# Fitting a minibinder to a CHC2-type zinc finger protein

This site on a zinc finger CHC2-type domain-containing protein from Burkholderiales poses a mixed chemical problem. Tryptophan and methionine side chains lie among positively charged arginines, near a histidine and a glycine-rich stretch of backbone. A binder has to cover the greasy surfaces while accommodating polar groups that are costly to take out of water.

Target sequence: MRPRAVLHRSATPLARERLPDAQDYFNRELDTLHGRGPWRSALCPFHTERTPSLRVHVETGAFRCMACGAHGGDLIAFHMQRRNVDFKTACIALGCWTGGRRHA

Starting minibinder, 68 residues: QNMYKKYLKKIPKLIEKYPDEFDEFNDRVFALLKKAGLLYSYSYESEKIWEREGDKFMEKFAKKHGLQ

Computed backbone of the complex, before any changes:
Amino acid sequence: MRPRAVLHRSATPLARERLPDAQDYFNRELDTLHGRGPWRSALCPFHTERTPSLRVHVETGAFRCMACGAHGGDLIAFHMQRRNVDFKTACIALGCWTGGRRHA
Amino acid sequence: QNMYKKYLKKIPKLIEKYPDEFDEFNDRVFALLKKAGLLYSYSYESEKIWEREGDKFMEKFAKKHGLQ
């Protein structure tokens, strides 16, 4: 039905290939990552808990807290929610913003 | 109302015990979000998909593993 509604399309100065390694990022931003394979567990930074309920994908940056429901499909979404910053600020912090060279 | 919320306190230990099933569930929901164009946009719709799929998953999971 929707003709073409995709966020961050043609106008966004974003270079996803510049994103940091997801495992390295999560190791810096979270307490100890537990488990093996692509999904790991950590204490969730989005609510108070004492047992790990956050699942993070160390290849894609996807995440889901199995307790509080916080979720996202990449490191940009994680950083925005973790630091309470907007998309541009998160992209700059992650190094994937290609600059404000949009003509307007 | 919400089978997922019923088991919330047990979820961390269930993940430790059955990590592959929870990983498959997460992979499946993220694939649904990608197909729906919601992977990178965080909305009421994405929350509802997680709620719906979570309830379905936990209902089957609890029955399969004999959870009370």

All structures and binding effects here are computed, and experiments would be needed to confirm them.

In the starting model, binder helix 1 lies against target M66, helix 2 covers target W39, the following loop reaches target G73, and helix 3 meets target H71. Each trial is compared with the parent sequence, meaning the best design so far, and swaps carry forward only where stated.

## 1. S41L and S46Y

Together, S41L in the loop and S46Y in helix 3 are predicted to be very damaging. Leucine reaches target R4 and V6, where serine has no lasting partner. Tyrosine rests against target R64 and H71 but gives up the serine's hydrogen bond to H71. Binder F30 also loses contact with target F63, G72 and G73, suggesting that the added bulk disturbs packing elsewhere.

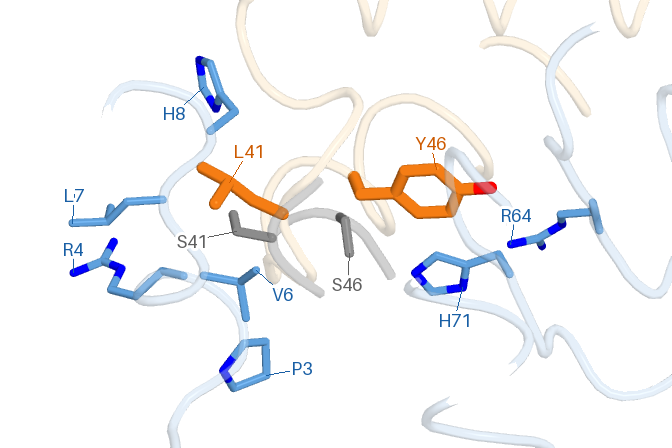
S41L and S46Y with target R4, V6, R64 and H71, showing old side chains in gray, new ones in orange and target residues in blue. In every panel, a dashed line is a polar contact in that particular model; the text goes by what most predictions agree on, which may be fewer bonds.

## 2. L8K

The helix 1 swap L8K is predicted to be tolerated. Lysine touches target A67 just as leucine does, probably because its hydrocarbon stem can supply the same modest contact. Binder Y4 gains a hydrogen bond to the backbone of target A67, and binder N26 meets target R64, without a net benefit.

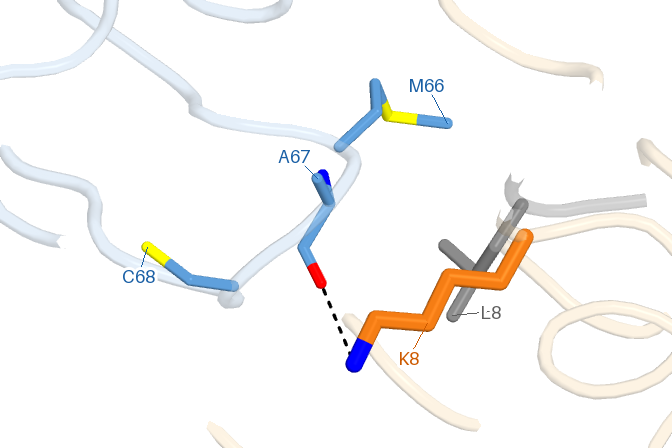
L8K beside target M66, A67 and C68.

## 3. Y40R

Predicted affinity is lower with Y40R. In the parent sequence, this loop tyrosine lies against target R16, G73 and D74. Arginine trades that packing for a contact with target F87 and brings its positive charge close to target R16. Repulsion and the loss of the ring are both plausible costs.

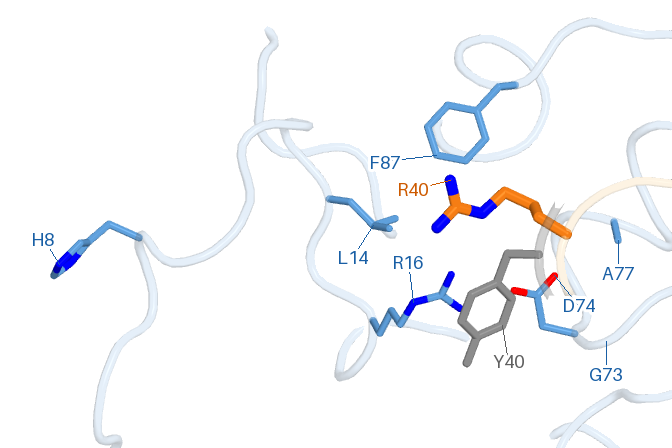
Y40R among target R16, G73, D74 and F87.

## 4. F22D and D27R

Combining F22D and D27R in helix 2 is predicted to weaken binding greatly. The original phenylalanine contacts target M66, and the original aspartate hydrogen-bonds to target W39. The variant cannot be placed reliably, so its contacts are unknown. A carboxylate is a poor partner for methionine, and arginine cannot accept a hydrogen bond from tryptophan, so either swap could be responsible.

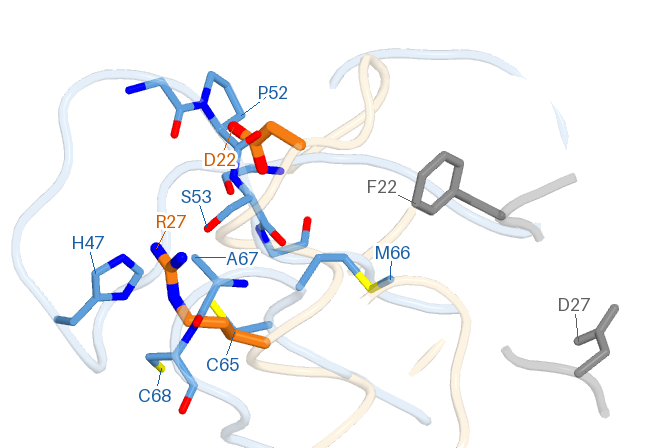
F22D and D27R laid onto the pose of the parent sequence, with target residues including T51, P52, M66 and A67.

## 5. D23L

The modelled interaction gets much weaker with D23L alone. This helix 2 aspartate sits against target W39 and forms a salt bridge with target R55. No trustworthy arrangement emerges for the variant. Leucine could in principle cover a tryptophan but cannot pair with a charge, which points to the salt bridge as the important loss.

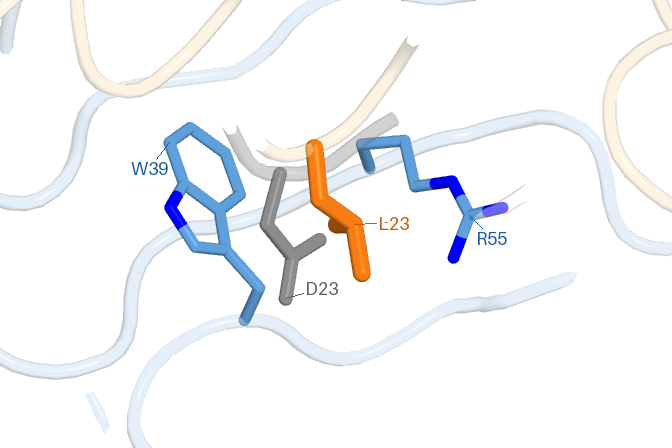
D23L with target W39 and R55.

## 6. N26L

N26L, also in helix 2, is predicted to strengthen binding. Asparagine contacts only target W39, whereas leucine also reaches target R55, R64 and M66. Arginines have hydrocarbon stems beneath their charged tips, so these residues probably offer a largely nonpolar surface that suits leucine. N26L joins the parent sequence.

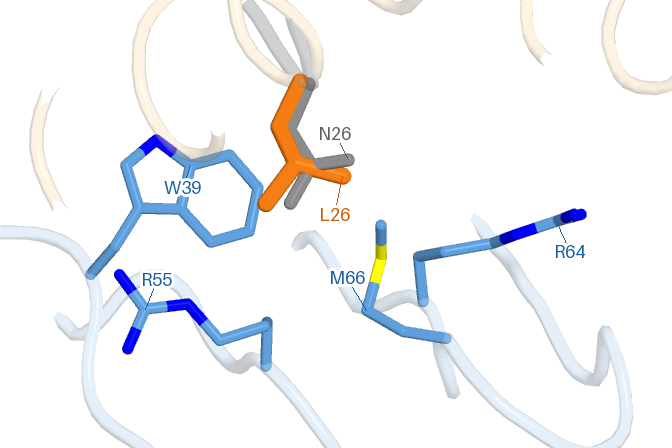
N26L amid target W39, R55, R64 and M66.

## 7. Y40W

Y40W leaves predicted affinity about where it is. Tryptophan covers the same target residues as the loop tyrosine, R16, G73 and D74, while binder F30 picks up a contact with target R64. The patch seems to accept a larger aromatic ring without rewarding it, and tyrosine stays.

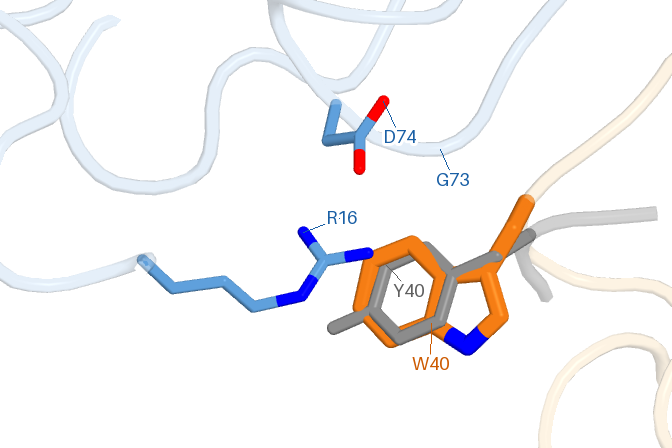
Y40W next to target R16, G73 and D74.

## 8. Y4E and Y40F

The pair Y4E and Y40F is predicted to be harmless. In helix 1, glutamate exchanges the tyrosine's packing and hydrogen bond at target M66 for a salt bridge with target R64. In the loop, phenylalanine keeps the contacts with target R16, G73 and D74, although binder L39 loses a backbone hydrogen bond to G73. The hydroxyl of binder Y40 looks dispensable, with the caution that paired effects can cancel.

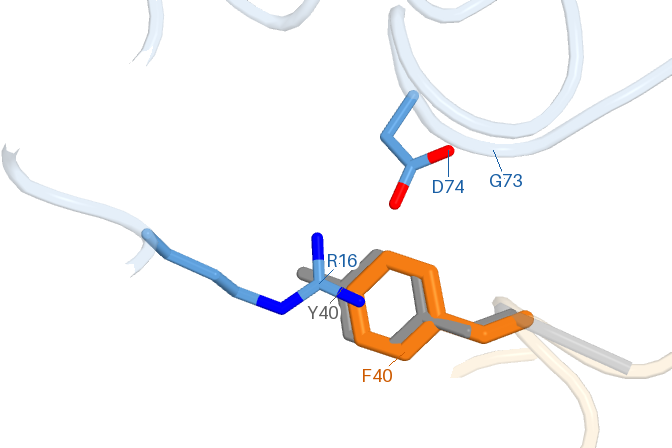
Y40F with target R16, G73 and D74.

## 9. I15P

I15P is predicted to be harmful. Isoleucine extends from helix 1 onto target R55 and M66, while proline only grazes M66. Binder Y4 also loses its hydrogen bond to that methionine's backbone. Proline lacks the amide hydrogen that a helix relies on, so it may distort helix 1 as well as remove packing.

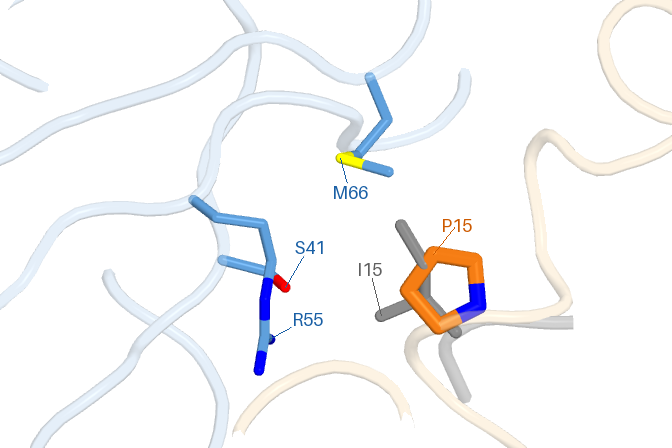
I15P near target S41, R55 and M66.

## 10. D23N and L26F

With D23N and L26F together in helix 2, the modelled interaction gets weaker. Asparagine still touches target W39, but the salt bridge to target R55 becomes a hydrogen bond. Phenylalanine keeps all of the leucine's partners, yet binder F22 comes away from target M66. Lost charge pairing and crowding by the ring are both reasonable explanations, and this trial cannot separate them.

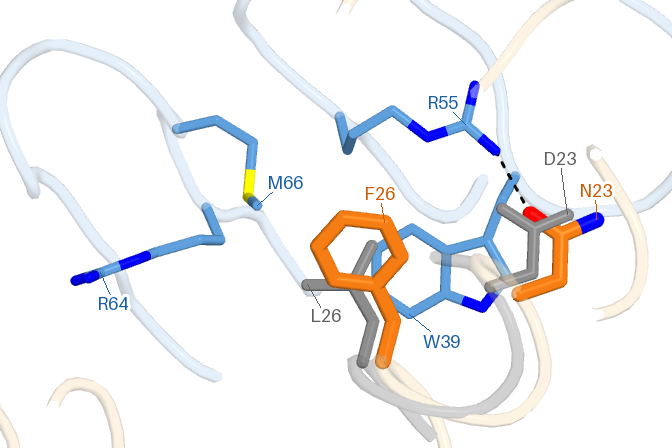
D23N and L26F with target W39, R55, R64 and M66.

## 11. L39A and S41A

The loop swaps L39A and S41A are predicted to be advantageous as a pair. Binder L39 packs against target G73 and shares a backbone hydrogen bond with it. Alanine hardly reaches that glycine, and the backbone bond now comes from binder Y40. Binder position 41 has no persistent target contact before or after.

The loop may settle more comfortably with smaller side chains, though neither swap can take the credit alone. Both enter the parent sequence.

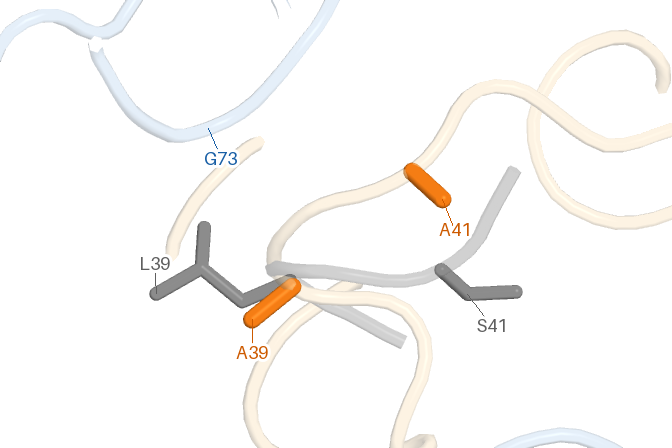
L39A and S41A near target G73.

## 12. E47P

Predicted affinity is far lower with E47P in helix 3. Glutamate only brushes target H71, and proline makes no stable contact, so little is lost directly. However, binder S46 stops packing against target H71, and binder Y40 loses its backbone bond to target G73. Proline probably disturbs the helix and the adjoining loop.

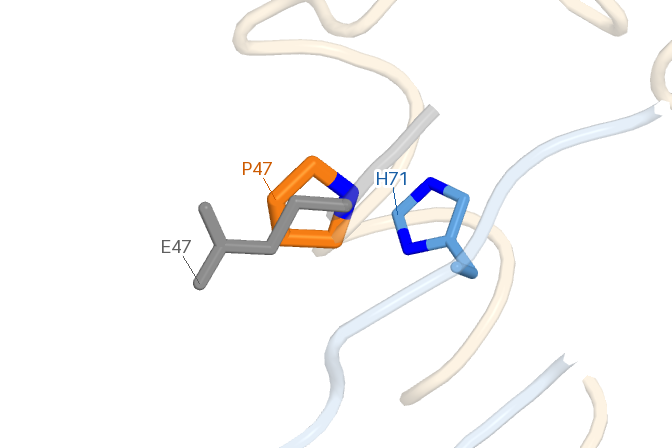
E47P beside target H71.

## 13. F22N and Y40K

F22N in helix 2 and Y40K in the loop are together predicted to be severely damaging. In the parent sequence, F22 contacts target M66, and Y40 lies against target R9, R16, G73 and D74. The variant's placement is too uncertain to read contacts from. Asparagine offers methionine little nonpolar surface, and lysine would bring positive charge toward arginines, so both may contribute.

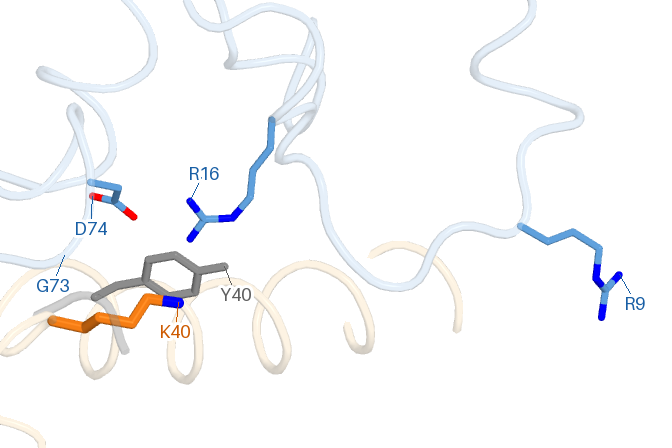
Y40K with target R9, R16, G73 and D74.

## 14. L26F and Y40G

Pairing L26F with Y40G is predicted to weaken binding. Glycine preserves the loop's backbone bond to target G73 but loses all of the tyrosine's packing. In helix 2, phenylalanine adds target M66 to the leucine's current partners, W39, R55 and R64. Binder F22 again loses M66, as in trial 10, hinting that the rings compete for space. New contacts from binder L8 to target M66 and from binder A39 to target G73 do not make up the difference.

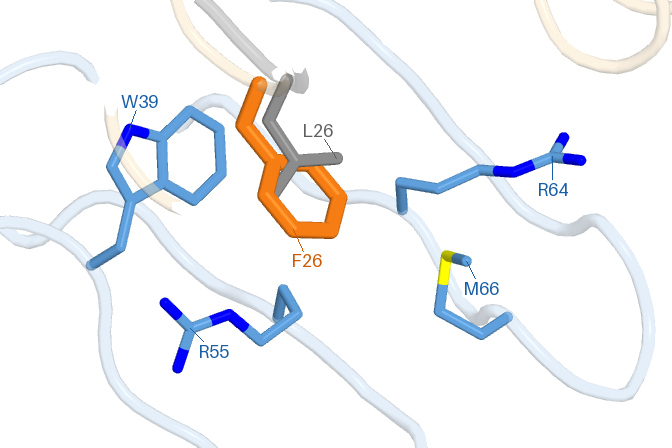
L26F among target W39, R55, R64 and M66.

## 15. E47K

The charge reversal E47K is predicted to be helpful. Glutamate and lysine both make only glancing contact with target H71 from helix 3, so the contacts do not explain the gain. E47K is carried into the parent sequence.

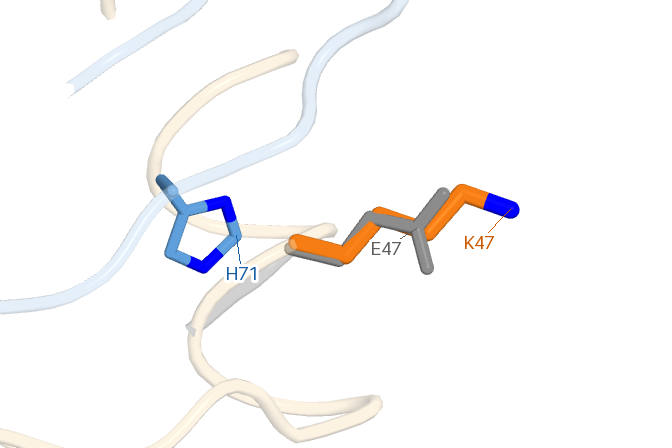
E47K beside target H71.

## 16. L26Y

L26Y makes the modelled interaction much weaker. Tyrosine retains target W39 and R55 but exchanges target R64 for M66. Further along helix 2, binder F30 loses target F63, while binder A39 gains a backbone bond to target G73. A long, rigid ring with a polar tip seems to fit this space poorly, consistent with both trials containing L26F.

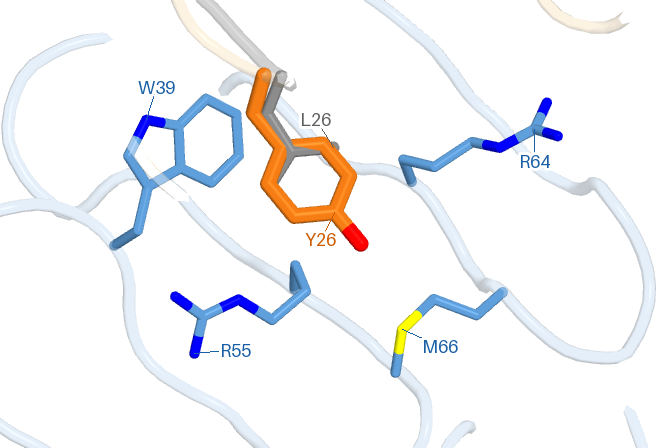
L26Y amid target W39, R55, R64 and M66.

## 17. Y4S

Y4S in helix 1 is predicted to be tolerated. Serine gives up the tyrosine's packing and hydrogen bond at target M66, and binder I15 also loses touch with that methionine. Taken with trial 8, this suggests that binder Y4 contributes less than its contacts imply. The parent sequence is unchanged.

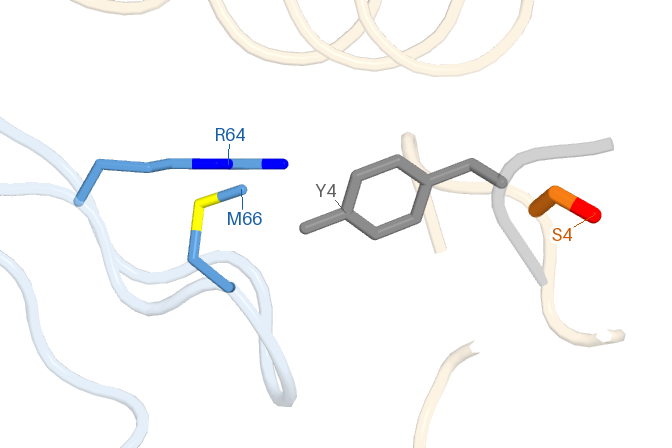
Y4S with target R64 and M66.

## 18. P12N and Y42F

Predicted affinity drops sharply when P12N in helix 1 accompanies Y42F in the loop. Proline rests on target T51, whereas asparagine only skims T51 and P52. Binder I11 and I15 both lose target M66, and binder Y4 loses its hydrogen bond there. Phenylalanine keeps the tyrosine's contact with target H71. The visible losses cluster in helix 1, but a cost from removing the hydroxyl cannot be excluded.

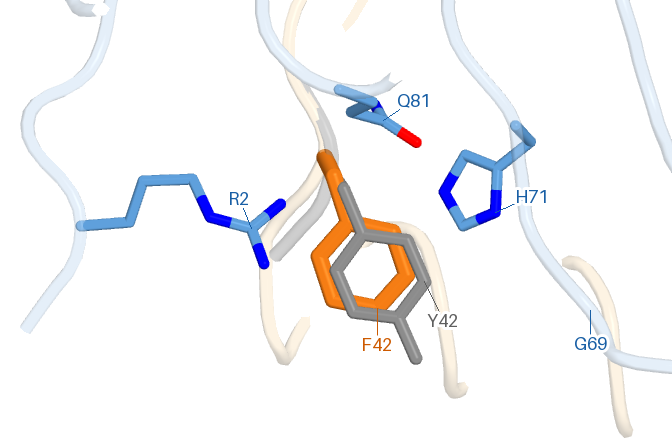
Y42F with target R2, G69, H71 and Q81.

## 19. F25I and S46L

F25I in helix 2 combined with S46L in helix 3 is predicted to be very harmful. Isoleucine loses the phenylalanine's faint contact with target M66. Leucine touches target H71 and G72 but cannot reproduce the serine's hydrogen bond to H71. The binder shifts, bringing its L26 onto target M66 and pulling its Y40 off target R16 and G73. As in trial 1, bulk at binder position 46 is a plausible cause, though it is never tested alone.

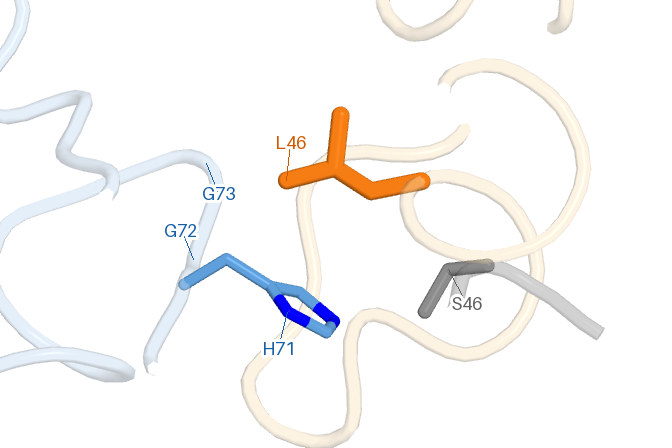
S46L next to target H71, G72 and G73.

## The final design and what the target asks for

The best design is the one from trial 15, carrying N26L, L39A, S41A and E47K. Its predicted binding is much stronger than that of the starting design, and its interface is modelled with confidence.

Final sequence: QNMYKKYLKKIPKLIEKYPDEFDEFLDRVFALLKKAGLAYAYSYESKKIWEREGDKFMEKFAKKHGLQ

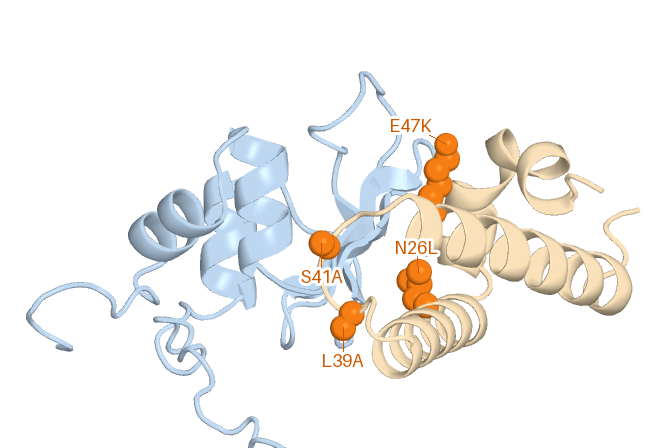
The final complex, with the target in pale blue, the binder in pale orange and side chains that differ from the start as orange spheres.

On binder helix 2, the predictions favor a negative charge at position 23 to pair with target R55, and leucine at 26, in preference to asparagine or an aromatic ring, against target W39, R55 and R64. Around them, binder F22 covers target M66, binder D27 hydrogen-bonds to target W39, and binder F30 spans target W39, A62, F63, G72 and G73. None of these surrounding residues is tested individually.

In the binder loop, the predictions favor an aromatic ring at 40 against target R16, G73 and D74, with alanines together at 39 and 41. Binder Y42, S46 and W50 gather around target H71, where a small hydrogen-bonding residue appears to suit position 46. Lysine is preferred to glutamate at 47, for reasons that remain unclear. Helix 1 supplies nonpolar contacts to target T51 and M66 through I11, P12 and I15, while its positions 4 and 8 are more forgiving.

The predictions argue against proline at helical positions 15 and 47, positive charge at 40, loss of the carboxylate at 23, and probably polar residues at 22 or large ones at 46. They also favor checking a swap's neighbours, because a side chain that gains contacts of its own can cost the binder others nearby.